Designing a minibinder against a Psychrobacter DsrE family protein

The target was a DsrE family protein from Psychrobacter, possibly a single domain of it. Its site lay mainly near the C-terminus, where a helix bearing L175, A179, L182 and S183 led into a strand running from R187 to Q190.

That is, with residues numbered along each chain, the site belonged to the first of the two sequences below.

Target: MPLAQTSTKDNAILLLVTRDPSHPLAKHALRYAQALLELSNRDSTANDDTAHILKVFFYADGARTANGFNWQTADQLDITNGWQRLAERYNLALPVCVSTALARGISDTDNARRHKLKARLENHDLHDSSHEDGEKDDANKAVSSPSSNIKVHDSQQCGRLELSNLAARFSLVGLGELATLLSDAERVIQF

Starting binder: MEEGLFIQDRKAKEDILSLMESLLSGAIDRFKDADDSDEEDREYALSEIEKMAEALKKFIKKNSN

Modelled complex:
Amino acid sequence: MPLAQTSTKDNAILLLVTRDPSHPLAKHALRYAQALLELSNRDSTANDDTAHILKVFFYADGARTANGFNWQTADQLDITNGWQRLAERYNLALPVCVSTALARGISDTDNARRHKLKARLENHDLHDSSHEDGEKDDANKAVSSPSSNIKVHDSQQCGRLELSNLAARFSLVGLGELATLLSDAERVIQF
Amino acid sequence: MEEGLFIQDRKAKEDILSLMESLLSGAIDRFKDADDSDEEDREYALSEIEKMAEALKKFIKKNSN
Repeated sequence: MPLAQTSTKDNAILLLVTRDPSHPLAKHALRYAQALLELSNRDSTANDDTAHILKVFFYADGARTANGFNWQTADQLDITNGWQRLAERYNLALPVCVSTALARGISDTDNARRHKLKARLENHDLHDSSHEDGEKDDANKAVSSPSSNIKVHDSQQCGRLELSNLAARFSLVGLGELATLLSDAERVIQF
Repeated sequence: MEEGLFIQDRKAKEDILSLMESLLSGAIDRFKDADDSDEEDREYALSEIEKMAEALKKFIKKNSN
């Protein structure tokens, strides 16, 4: 069975990144990935039997790597950008657990809409609750804005506001993908 | 800095198995918590359970020797 032998014989290494970018191990994970990708890309490597197929998955606090608003001082390594460069150069997928990303305040537009995160982001009307008067005029004054009555029903129009802080090249996926990666990997290294 | 431990031997495979069992258990909990009136959410949750169960089966078979 040559196809089964090929898929079962691959030397897949899964890097399971669980530490946030400020943790020292986050730097090690990035360096490890870069070294493996460079080694696998060399033509002069006669030992293709030792070549590895690199996969990565960002989970738990590692999901913070995908925050597009991460910032560091100029003399520190930009971990998020480092992964983006590897993804671009080597076509490396950067899957991130959607549930742990959301729990850490990281979302793409689709998940922000699905979980109604826009209300928190637009917090300009959340506090004027109760309308202090006590005798609320239920919508009679609201009728003075008929365009708001038509309520933008198209969540795609809200999406043009880019309700995403997910860094480019990262993707939010379910933990089923992690399970598949774990099953397929010859070696799993946790950072 | 020993927190980056790898998982490659039989003891490490037990850690991977434990993680996969936790993932499956969590997917079942998500299905139990899914909104009954949202069939698409329920179908997604079920597909995650199926994917995790299949991965777990493959892992166990691969490492039963």

All structures and binding outcomes here are computed predictions, with no affinity measurements behind them. The 65-residue binder met the site mainly through two helices. From the first, I16, L19, M20 and L23 lay against nonpolar target side chains. From the second, E48, K51, M52, A55, F59 and K62 followed the target helix. Each round made two changes to the working design, the best binder so far.

Round 1. F59→Y with K62→L gave a large predicted loss. Binder F59 had rested against target S183, while K62 had hydrogen-bonded to the backbone of target S183 and A185. Leucine cannot make those side-chain bonds, and tyrosine adds a hydroxyl that needs accommodating. The variant could not be placed reliably, and either change might have been responsible.

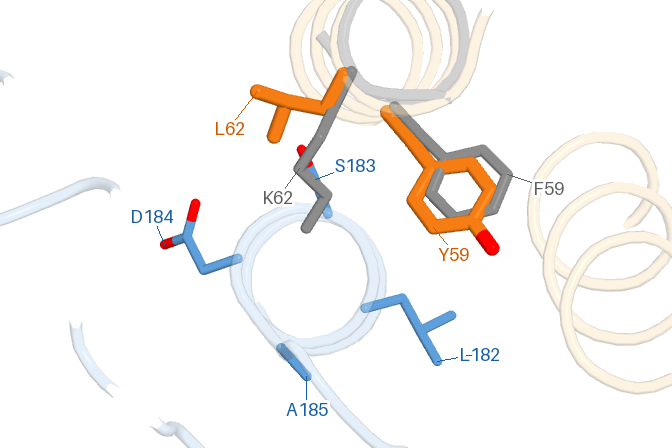
K62→L and F59→Y overlaid on the earlier pose near target S183 and A185, with old side chains gray, new ones orange and target residues blue. The close-ups each come from a single predicted structure, whose polar contacts are dashed; the text counts only contacts that most of the models share.

Round 2. With A55→F and K62→D, the binder was far less likely to bind, by the model. Binder A55 had sat against target A179, its backbone hydrogen-bonded to S183, in a space probably too tight for a ring. Aspartate also could not replace lysine as a donor to the target backbone. No dependable pose emerged to separate these explanations.

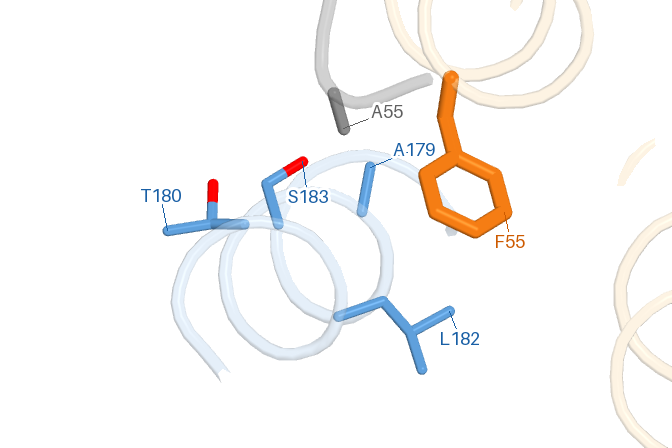
A55→F beside target A179, T180, L182 and S183.

Round 3. I16→T and M20→Q were predicted to impair binding severely. Binder I16 had contacted target L182 and V188, and M20 had spanned A179, L182 and S183. The variant's position was uncertain, but burying polar groups against this largely nonpolar surface would probably cost them their bonds to water with little in return.

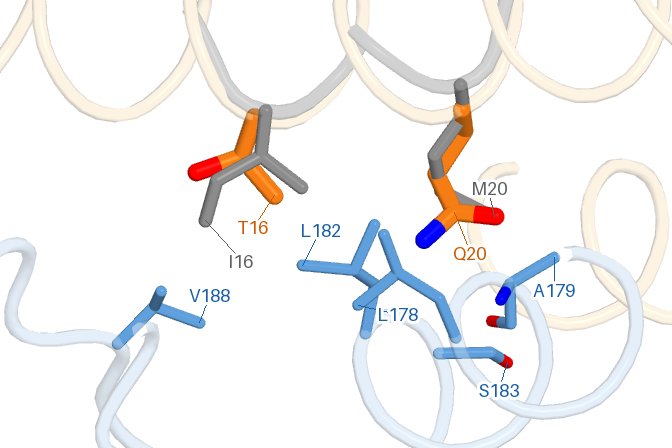
M20→Q and I16→T overlaid on the earlier pose near target A179, L182, S183 and V188.

Round 4. E3→R and L23→Q brought a large predicted loss, with no trustworthy pose. Binder E3 had lacked a steady partner, whereas L23 had nestled among target L175, L178 and A179. A polar amide in that hydrophobic patch was the likelier cause, although the changes were not tested apart.

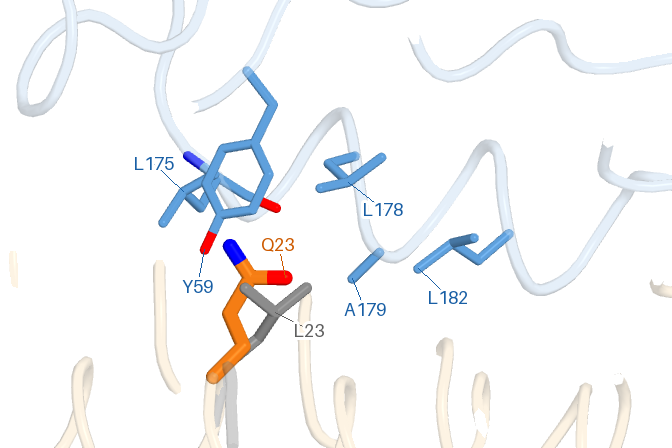
L23→Q overlaid on the earlier pose near target L175, L178 and A179.

Round 5. D9→G with M52→I produced a predicted gain and became the working design. Binder D9 had made no lasting contact, but G9 formed a backbone-to-backbone hydrogen bond with target Q190, perhaps because glycine let the loop bend toward the strand. I52 kept methionine's contacts with target L175 and A179 while giving up G176. The pose shifted, and the backbone of binder F59 gained a hydrogen bond to target S183. Neither change could be credited alone.

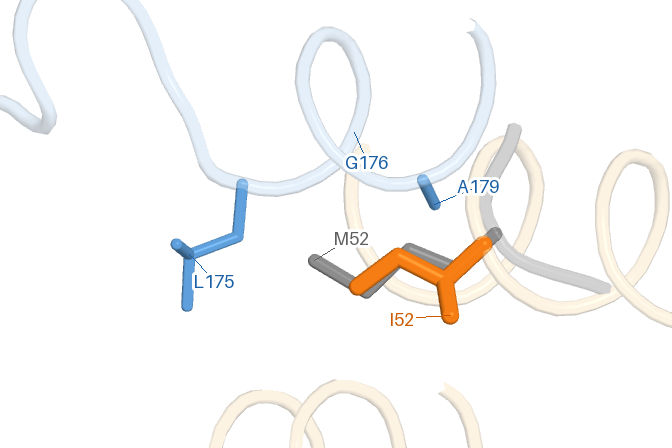
M52→I beside target L175, G176 and A179.

Round 6. L19→F and K51→Q left predicted binding about the same, and the working design stood. Binder L19 had touched target L182; the larger ring also reached target L16, Y59 and L178. Q51 lay against target G176 as lysine had, but binder E48 lost its contact with G174 and its hydrogen bond to the G176 backbone. Gains and losses may have cancelled.

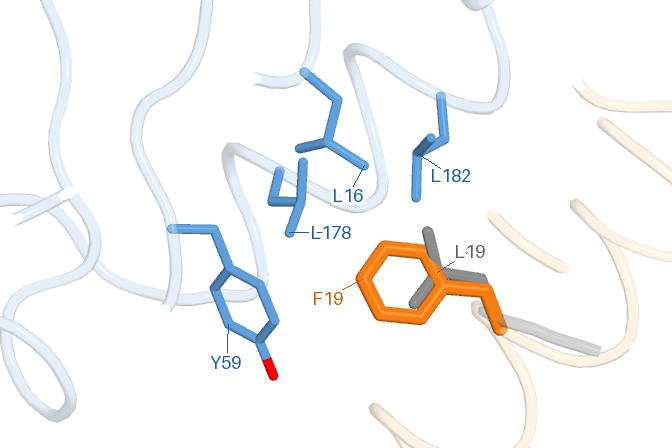
L19→F among target L16, Y59, L178 and L182.

Round 7. E2→D and D41→E made no appreciable predicted difference and were not kept. Binder position 2 remained without a steady partner. D41 had formed a salt bridge with target R114, whereas the longer E41 only grazed R114 and H115, and binder R30 now lay near the like charge of R114. The salt bridge therefore seemed dispensable.

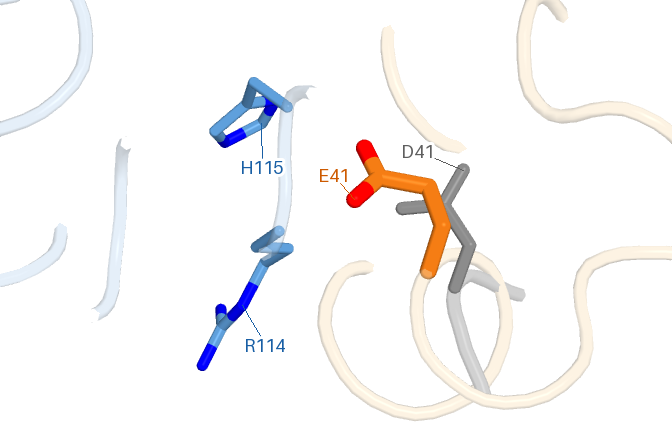
D41→E near target R114 and H115.

Round 8. After F6→H and K58→D, the binder was about as likely to bind, by the model, so the working design stayed. Binder F6 had only brushed target Q190, and H6 found no steady contact. Position 58 skimmed target S183 with either charge. Both positions appeared too peripheral to matter much.

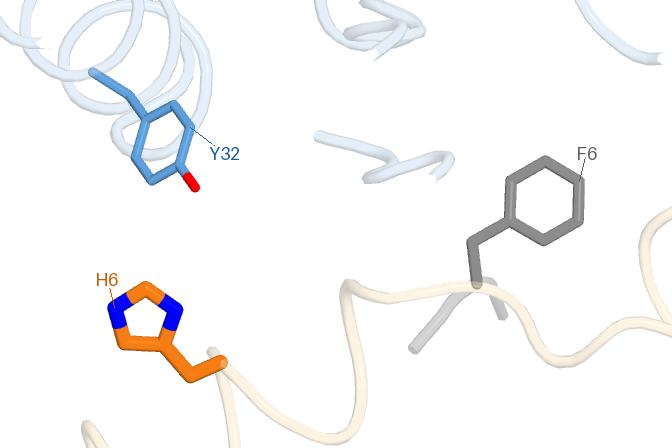
F6→H near target Y32, with the old binder overlaid on the new pose.

Round 9. E2→Q and F59→I were predicted to impair binding. Binder position 2 again had no steady contact. I59 still touched target S183, but the pose moved and the backbones of binder residues 55 and 59 lost their hydrogen bonds to that serine. Binder K11 also lost its packing against target V188, while K58 settled against S183. Isoleucine, which branches close to the backbone, may have fitted poorly here.

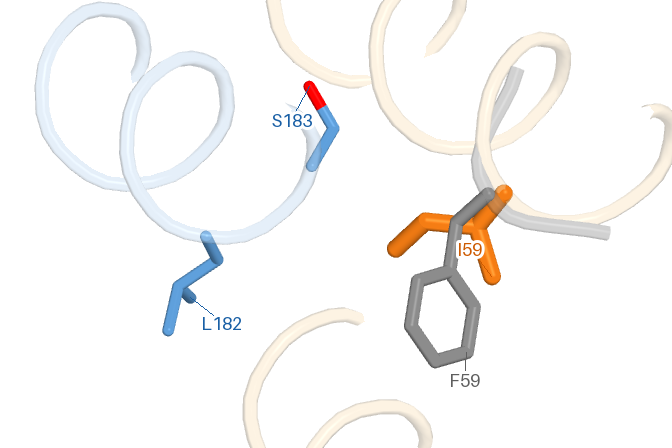
F59→I beside target L182 and S183.

Round 10. Y44→L with I52→Y led to a large predicted loss. Binder Y44 had made only glancing contact with target V98 and G174, while I52 had fitted against L175 and A179. The model could not settle on a pose. Since methionine and isoleucine had both been accommodated at position 52, a bulky, rigid tyrosine plausibly crowded the target helix.

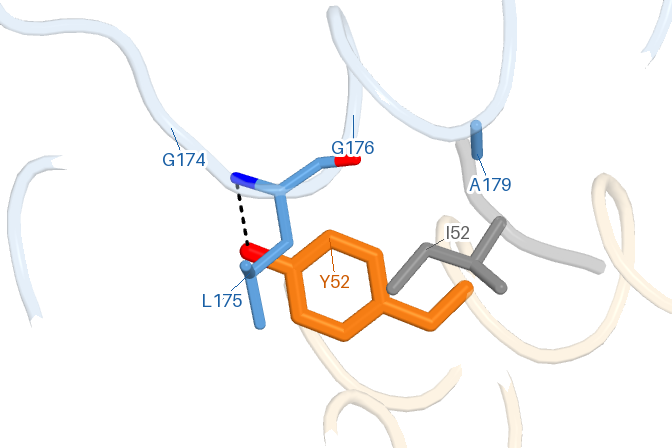
I52→Y near target L175, G176 and A179.

Round 11. E3→Q and L23→H made the binder much less likely to bind, by the model, and left its placement uncertain. Binder E3 again had no steady contact to lose. Histidine put a polar ring where leucine had met target L175, L178 and A179, which, together with round 4, pointed toward position 23.

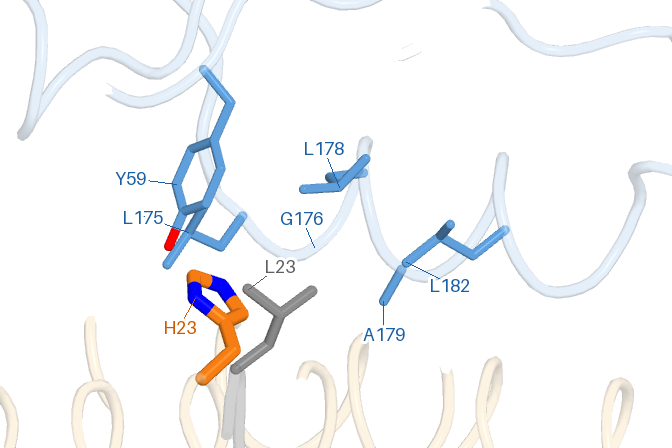
L23→H overlaid on the earlier pose near target L175, L178 and A179.

Round 12. R10→Q and F59→L were neutral for predicted binding and were not carried forward. Binder Q10 kept arginine's contact with target R187 without its like charge. L59 stayed against target S183, though the backbone hydrogen bonds from binder positions 55 and 59 disappeared, as in round 9. Their loss alone thus did not explain that earlier result. Leucine may have fitted better than isoleucine, or relief of charge repulsion may have offset a cost.

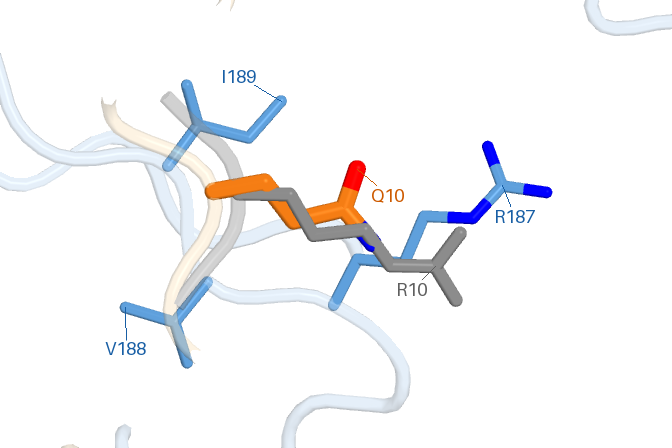
R10→Q beside target R187, V188 and I189.

Round 13. L5→F and K11→L were predicted to improve binding, and this variant became the working design. Binder L5 had lacked steady contact, while F5 lightly touched target T18 and Q190. L11 retained lysine's backbone hydrogen bond with target V188 and its packing against V188 and Q190, but gave up a hydrogen bond to Q190. Leucine may have suited the nonpolar valine better, though the share of each change was unknown.

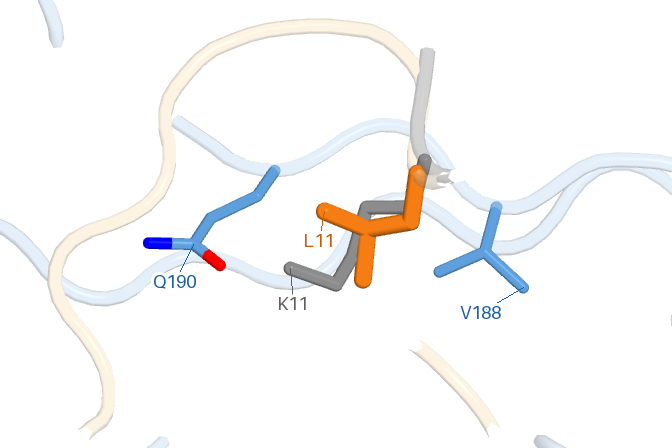
K11→L beside target V188 and Q190.

Round 14. A large predicted loss followed L11→F and L23→F. Binder F11 reached target L16 and still touched V188, but lost the backbone bond to V188 and the contact with Q190. F23 kept leucine's partners, target L175, L178 and A179, yet binder L19 parted from target L182, and I52 slid from L175 to G176. New contacts from binder M20 to target S183 and, through a salt bridge, from E40 to R113 did not compensate. The larger rings probably disturbed a close fit.

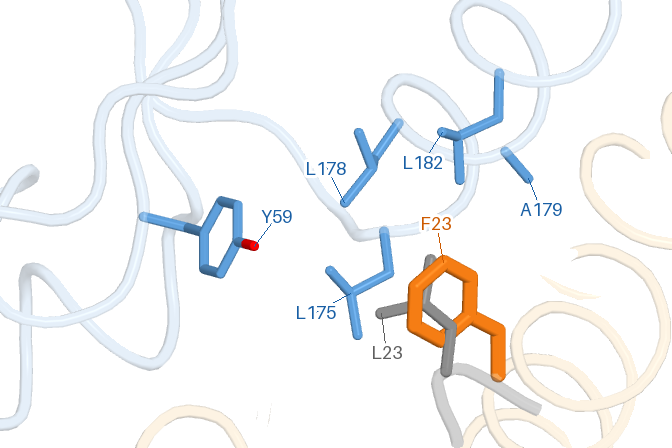
L23→F among target L175, L178 and A179.

Round 15. G26→F and K51→Q yielded no clear predicted gain or loss, leaving the working design in place. Binder F26 reached target L175, where glycine had made no steady contact. Q51 remained against target G176, but binder E48 lost the same interactions with G174 and G176 as in round 6. The repetition suggested that K51 helped position E48.

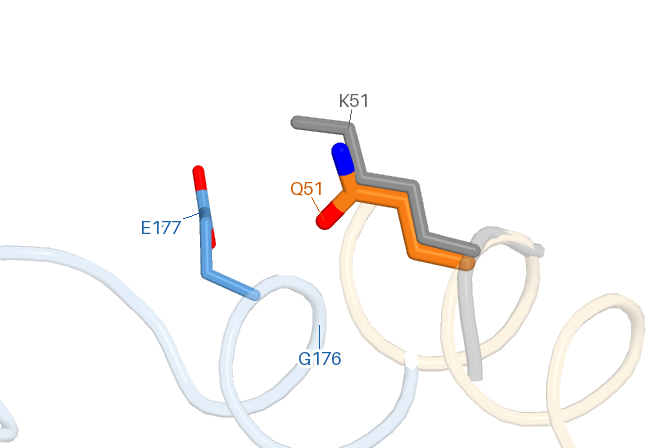
K51→Q beside target G176 and E177.

Round 16. M1→S and E21→I left predicted binding essentially unchanged and were set aside. Neither binder position engaged the target steadily before or after, which probably explained the indifference.

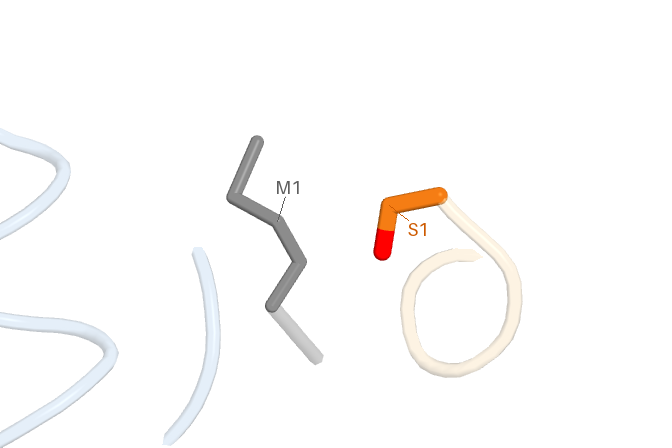
M1→S, with the old binder overlaid on the new pose and no target residue close enough to draw.

Round 17. With L11→P and A27→Q, the binder was less likely to bind, by the model. Binder P11 still touched target V188 but lost the backbone bond to it and the contact with Q190. Proline has no backbone NH to donate, which may explain the loss. Binder Q27 grazed target L175, where alanine had made no steady contact. New packing of binder F6 against target L16 and Q190, and of E40 against R114, did not make up the difference.

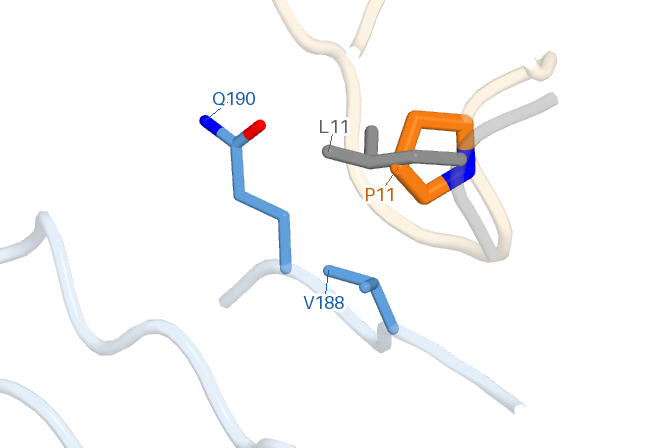
L11→P beside target V188 and Q190.

The best design overall came from round 13 and carried L5→F, D9→G, K11→L and M52→I. It had a confidently modelled interface and was predicted to bind better than the start.

Final binder: MEEGFFIQGRLAKEDILSLMESLLSGAIDRFKDADDSDEEDREYALSEIEKIAEALKKFIKKNSN

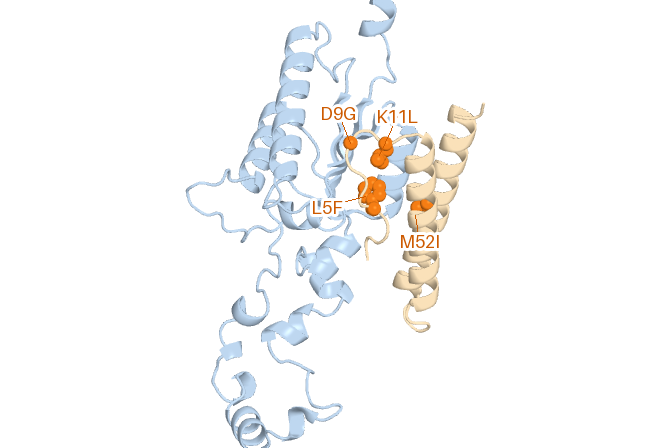
The final complex, with the target pale blue, the binder pale orange and side chains that differ from the start as orange spheres.

For this target, the predictions favored nonpolar side chains at binder positions 16, 19, 20, 23 and 52, covering target L175, L178, A179, L182 and V188. Size mattered: leucine suited 23, isoleucine 52 and alanine 55, while 19 had room for phenylalanine. Along the target strand, they favored G9 and L11, with backbone hydrogen bonds to Q190 and V188. At the ends of the target helix, the best design kept E48 and K62 bonded to backbone, with F59 against S183.

With the caution that every change came paired with another, the predictions argued against polar residues at binder positions 16, 20 and 23, rings at 11, 23, 52 and 55, proline at 11, isoleucine or tyrosine at 59, and giving up lysine at 62.